Q: Which surface of the target does this nanobody cover? The target is a DUF6794 domain-containing protein from Methylomagnum ishizawai.

Target sequence: MNTPHAPFDPKSEPDCPLTLHDAVARTLDHLSEREARIIAHLPETGLEELNRYGLGADIRKRFALWRGNRGLMAACGALNPEDASLEIIRAVWERLRAG

Starting nanobody: QVQLVESGGGLVQAGGSLRLSCAASGNISGPYLVGWYRQTPGSQRELVATIVMMRSTNAGNTNYVDSVKGRFTISGDNAKNTVYLQMSSLKPEDTAVYYCNLEQGFPPGGPGGDYWGQGTQVTVSS

A: It covers a mostly helical patch, where the target's hydrophobic Ile38, Ile39, Leu42 and Leu50 lie alongside Arg34, Glu35, Arg37, His41 and Glu49. Numbering runs sequentially along each chain and follows no antibody scheme. All structures and binding effects here are computed, not measured.

Q: Does R55G, in CDR2, make a better, worse or equivalent binder?

A: A far worse one, by prediction. The binder's Arg55 rests against target Glu49 and hydrogen-bonds to it through the backbone. With glycine, no reliable pose emerges. Glycine could still make that bond, so lost packing, lost charge or a looser loop are likelier causes.

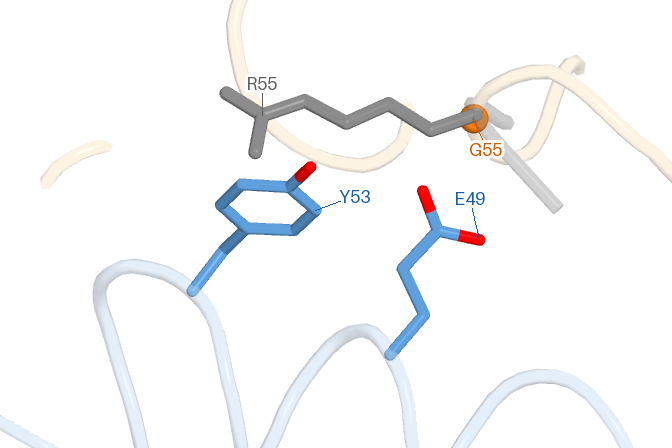
R55G near target Glu49 and Tyr53, with the old side chain gray, the new one orange and target residues blue. In every panel, a dashed line is a polar contact in that particular model; some don't hold up in repeat predictions, and the text doesn't count them.

Q: Would D114N, in CDR3, be a step backward?

A: No, the prediction is more like standing still. Either residue only grazes target Arg34, so this charge seems to matter little. The starting design stays.

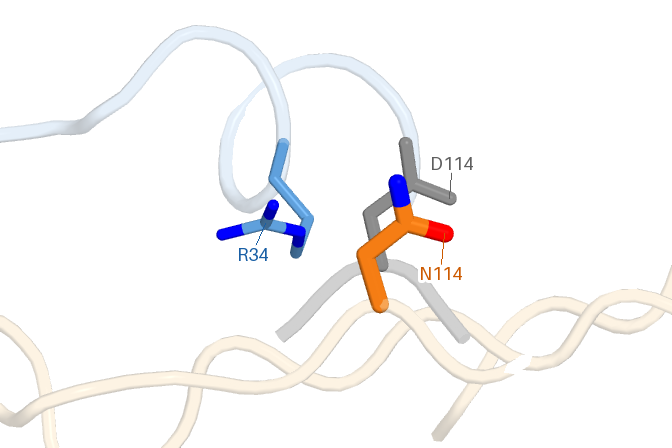
D114N beside target Arg34.

Q: Does M54K, in CDR2, outperform the best design so far?

A: No, it is predicted to underperform badly. The binder's Met54 lies against target Leu42 and Pro43, while the lysine variant cannot be placed with confidence. A charged tip probably suits that nonpolar spot poorly.

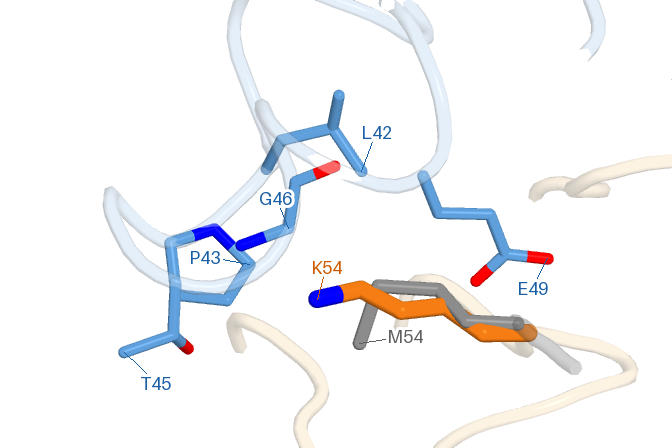
M54K near target Leu42, Pro43 and Glu49.

Q: Does V52H, also in CDR2, raise, lower or preserve binding?

A: It lowers predicted binding sharply. The binder's Val52 sits against target His41, and histidine leaves the pose uncertain. A larger, polar ring may not fit there.

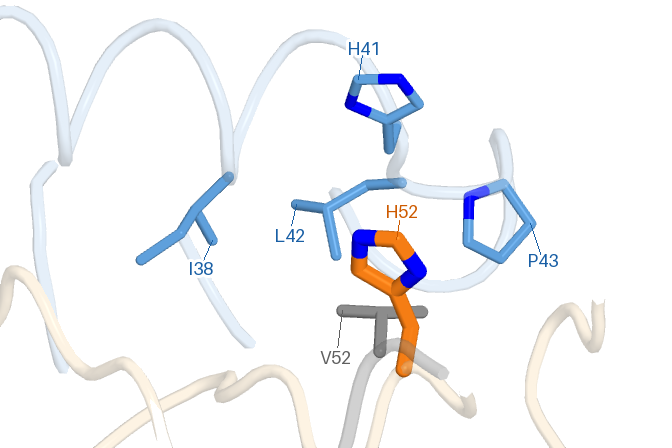
V52H near target Ile38, His41 and Leu42.

Q: How does G105Y/G113M/D114I, in CDR3, rate: better, worse or equivalent?

A: Far worse in the predictions, with no dependable pose. Beforehand, the binder's Gly113 backbone hydrogen-bonds to target Arg34, while its Gly105 and Asp114 only brush the surface. Added bulk may distort the loop, but no single mutation can be blamed.

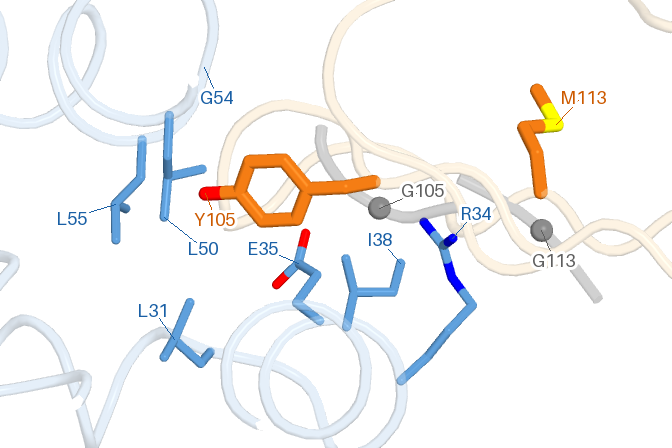
G105Y and G113M with target Arg34, Glu35 and Ile38.

Q: Would L33R/G113E/D114G, spanning CDR1 and CDR3, set the binder back?

A: Yes, modelled binding worsens. The binder's Leu33 touches target Arg37 and His41; arginine keeps only Arg37, bringing like charges together. The binder also loses the backbone bond from position 113 to target Arg34, and Phe106 leaves target Ile38. Its Met54 trades target Leu42 for Gly46. Repulsion plausibly contributes, though the mutations are not separated.

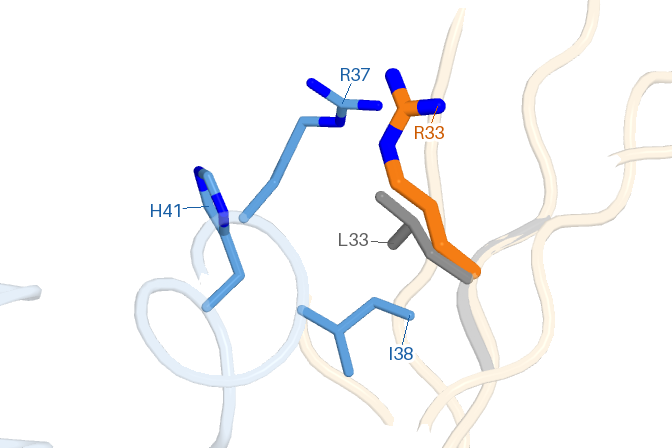
L33R near target Arg37, Ile38 and His41.

Q: Is it fair to say that M54Y beats the best design so far?

A: No, it is expected to fall far short. Methionine's fit against target Leu42 and Pro43 gives way to an unresolved pose. Together with lysine, this suggests the site prefers a side chain both flexible and nonpolar.

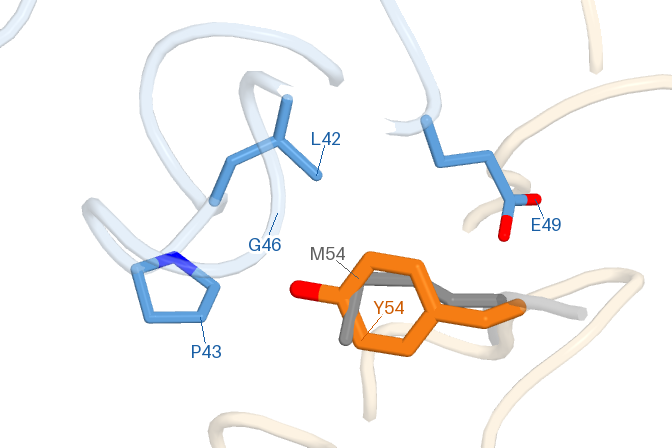
M54Y near target Leu42, Pro43 and Gly46.

Q: Is binding raised, lowered or preserved by L33N/E103K/P108L?

A: Greatly lowered, by prediction, and no convincing pose remains. In CDR3, Glu103 forms a salt bridge with target Arg37, and Pro108 lies against target Leu55 and Asp58. Lysine could turn that attraction into repulsion, although replacing the binder's Leu33 or Pro108 may also hurt.

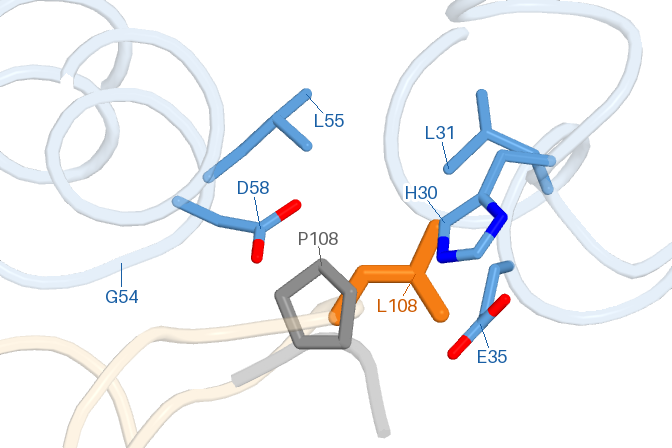
P108L near target Glu35, Leu55 and Asp58.

Q: Take P108S alone: better, worse or equivalent?

A: A better predicted binder. Serine gives up proline's contact with target Leu55, stays against Asp58 and adds a hydrogen bond to Glu35. A small hydroxyl group seems well suited to these acidic neighbours. The binder's Ser56 also gains packing against target Glu49. This becomes the best design so far.

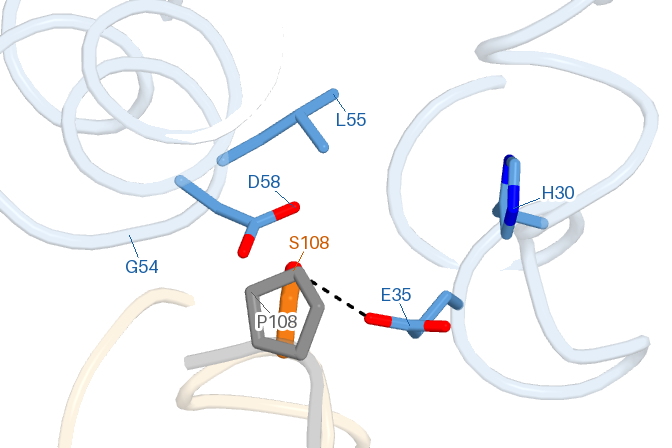
P108S near target Glu35, Leu55 and Asp58.

Q: Would adding P31F/Y32T/V52I, in CDR1 and CDR2, be a step backward?

A: No, it is a predicted step forward, and all three are kept. Where the binder's Pro31 touches target Leu42, phenylalanine also reaches Glu49 and Leu50. Its Ile52 keeps valine's contacts with target His41 and Leu42, and Thr32 drops tyrosine's glancing touch on target Ile38.

Elsewhere, the binder's Phe106 reaches target Leu55 and its Ser108 bonds to target Asp58, while its Ser56 loses the new packing and its Asn61 loses a bond to target Leu42's backbone. Broader hydrophobic coverage may explain the gain, but the credit belongs to the set.

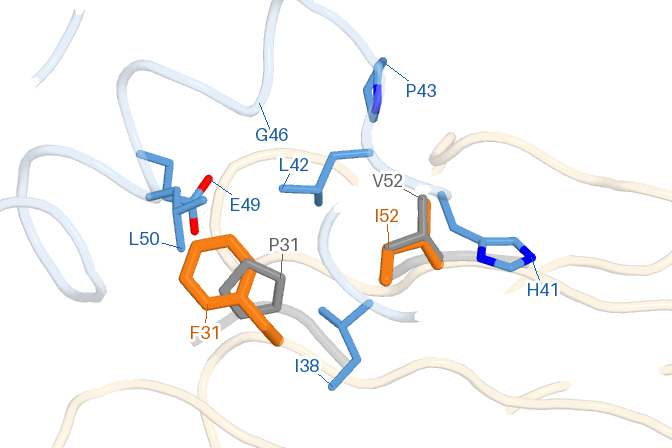
P31F and V52I with target His41, Leu42, Glu49 and Leu50.

Q: Does L33S/M54Y/S56Y outperform that design?

A: No, it is computed to do far worse, without a trustworthy pose. It replaces binder residues that touch target His41, Leu42 and Pro43, and removes the serine hydroxyl that bonds to target Glu49. M54Y is damaging alone in the starting design and may suffice here.

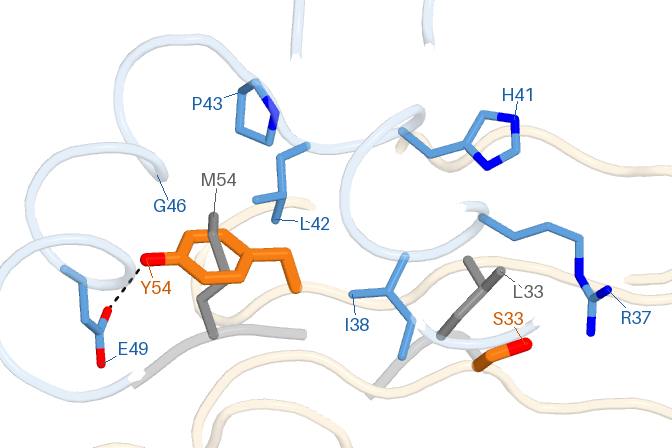
M54Y and L33S with target Arg37, His41, Leu42 and Pro43.

Q: Does P111R, in CDR3, raise, lower or preserve binding?

A: It raises predicted binding and is carried forward. Neither residue keeps steady contact with the target. However, the backbones of binder Gln104 and Gly112 gain hydrogen bonds to target Arg34, and binder Phe31 reaches target Ile38, though Ser108 loses its bond to target Asp58. Removing proline may let the loop settle differently.

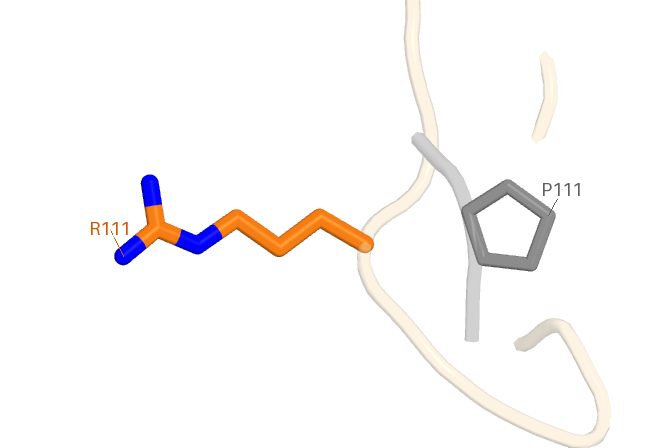
P111R, with no target residue close enough to draw.

Q: Is F106L, in CDR3, better, worse or equivalent?

A: Far worse, as modelled. The binder's Phe106 spans target Leu31, Glu35, Ile38, Ile39, Leu50 and Leu55. Leucine misses target Leu31 and Leu55, and the new backbone bonds to Arg34 disappear. Hydrophobicity without the ring's reach appears insufficient.

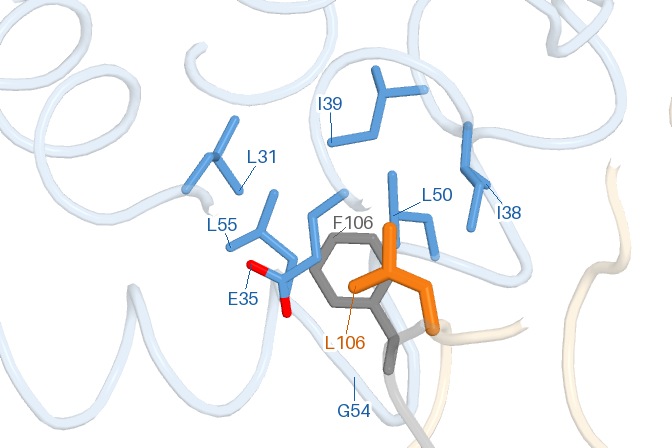
F106L among target Leu31, Ile38, Ile39, Leu50 and Leu55.

Q: Would T50V, in CDR2, lose ground?

A: Yes, predicted binding worsens greatly. The binder's Thr50 skims target His41, whereas valine settles against target Ile38. These contacts do not explain the loss.

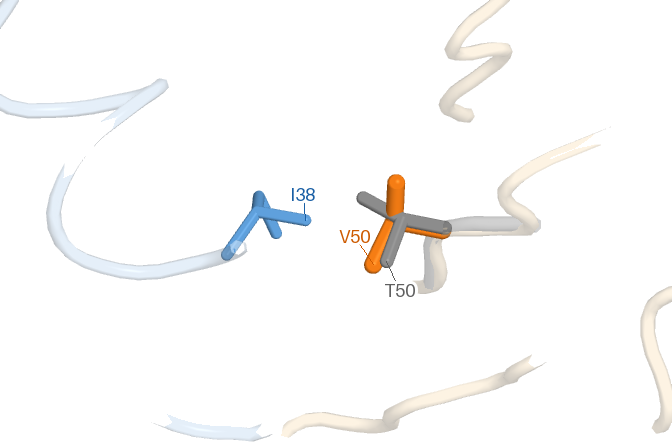
T50V near target Ile38, with the old binder laid onto the new pose.

Q: Does G113K improve on the best design so far?

A: No, it is predicted to fall far behind. The binder's Gly113 now only grazes target Arg34, and lysine makes no lasting contact. Binder Gln104 loses its bond to Arg34, and Ile52 shifts from target His41 to Ile38, suggesting a disturbance beyond the loop.

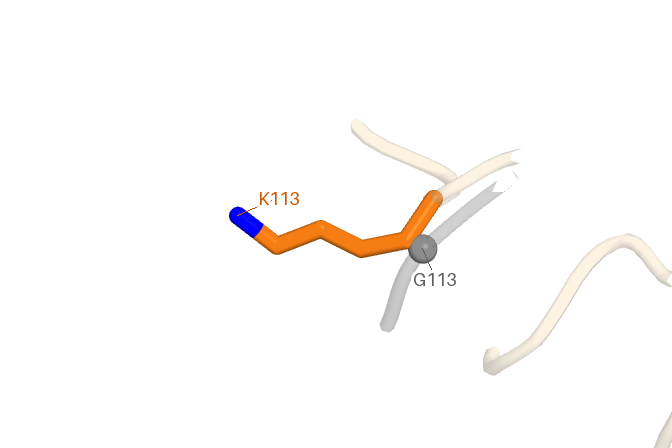
G113K, with the old binder laid onto the new pose and no target residue near enough to draw.

Q: And does G113M strengthen, weaken or preserve binding?

A: It greatly weakens computed binding. Methionine's backbone does bond to target Arg34, but the binder's Met54 leaves target Pro43 and its Phe106 leaves target Ile38. Every variant replacing this glycine fares worse, so the loop may need its small size or flexibility.

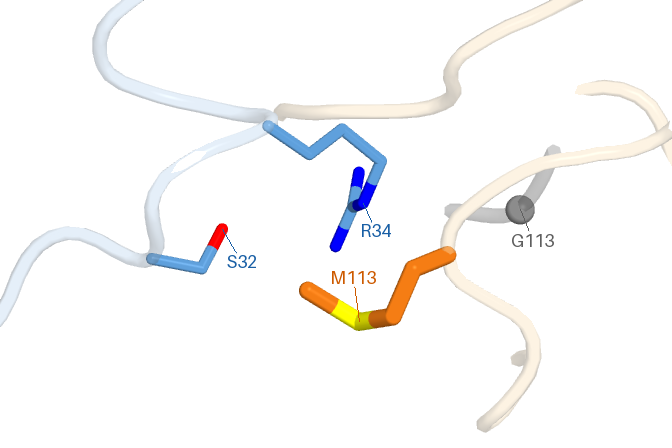
G113M near target Ser32 and Arg34.

Q: Next door, is G112P better, worse or equivalent?

A: Far worse, the predictions say. The binder's Gly112 backbone bonds to target Arg34, while proline holds no stable contact. Gln104's bond to that arginine also goes, as does Phe31's contact with target Ile38. Proline probably restricts the loop to a less suitable shape.

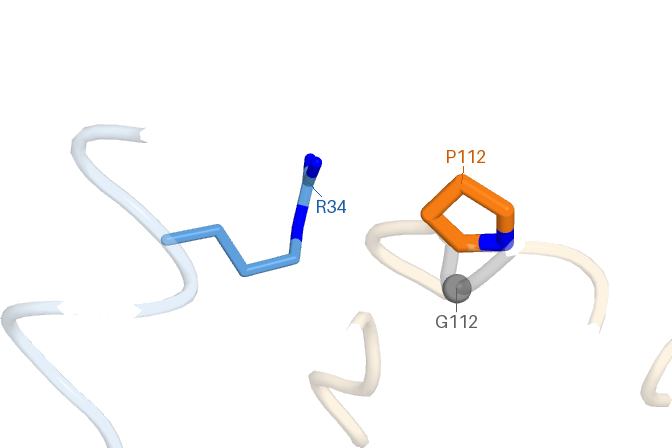
G112P beside target Arg34.

Q: Would F106R be a step backward?

A: Yes, a large one in predicted binding. Arginine forms a salt bridge with target Glu35 but gives up all the ring's packing. The backbone bonds to target Arg34 and binder Phe31's contact with target Ile38 vanish too. A charge pair seems a poor substitute for filling this hydrophobic site.

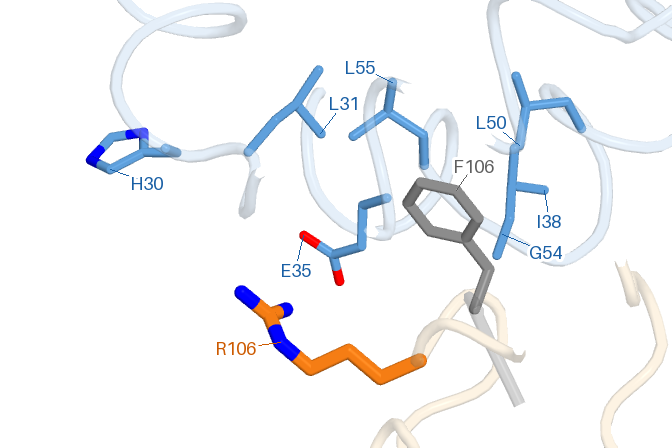
F106R among target Leu31, Glu35, Ile38 and Leu50.

Q: Does F31G, in CDR1, outperform the best design so far?

A: No, it is expected to bind far less well. The binder's Phe31 covers target Ile38, Leu42, Glu49 and Leu50, and glycine leaves no well-defined pose. That suggests the ring is an anchor.

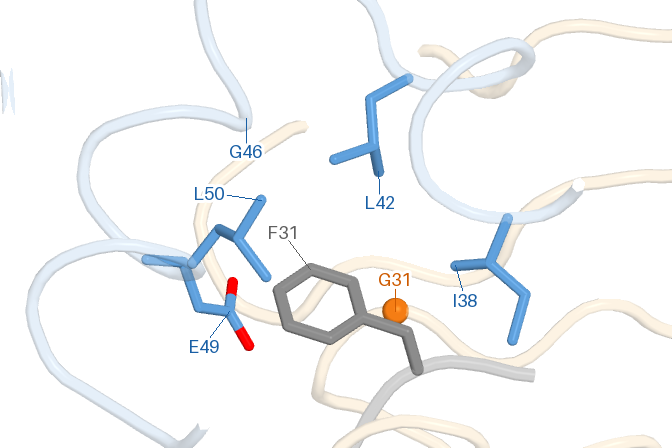
F31G near target Ile38, Leu42, Glu49 and Leu50.

Q: Which design comes out best overall?

A: The one carrying P31F/Y32T/V52I/P108S/P111R, predicted to bind far better than the start, with a confidently modelled interface.

Its sequence: QVQLVESGGGLVQAGGSLRLSCAASGNISGFTLVGWYRQTPGSQRELVATIIMMRSTNAGNTNYVDSVKGRFTISGDNAKNTVYLQMSSLKPEDTAVYYCNLEQGFPSGGRGGDYWGQGTQVTVSS

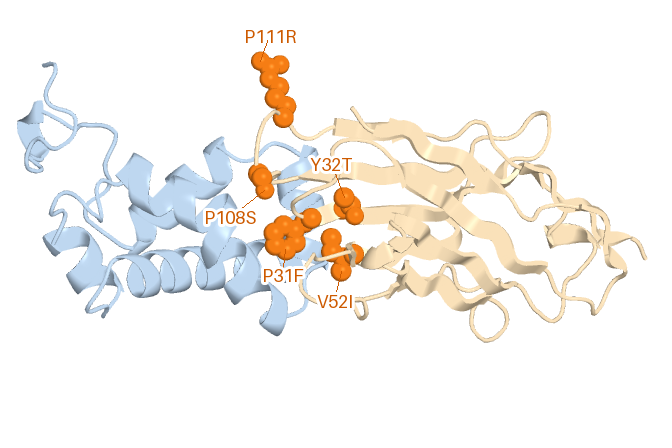
The final complex, with the target pale blue, the binder pale orange and side chains that differ from the start as orange spheres.

Q: What does this target want from a binder?

A: The predictions favor phenylalanines at binder positions 31 and 106, covering the hydrophobic patch around target Ile38 and Leu50. They favor nonpolar, nonaromatic side chains at 33, 52 and 54, against target His41, Leu42 and Pro43. Around these, the binder's Arg55 and Ser56 hydrogen-bond to target Glu49, its framework Asn61 bonds to target His41's backbone, and its Glu103 pairs with target Arg37.

In CDR3 they favor glycines at 112 and 113, with the backbones of 104 and 112 meeting target Arg34. Serine at 108 and arginine at 111 do better than proline, though neither is a main contact in the final complex. They disfavor shrinking either phenylalanine, charge or rings at 52 and 54, glycine at 55, valine at 50, and bulk or rigidity in place of those CDR3 glycines.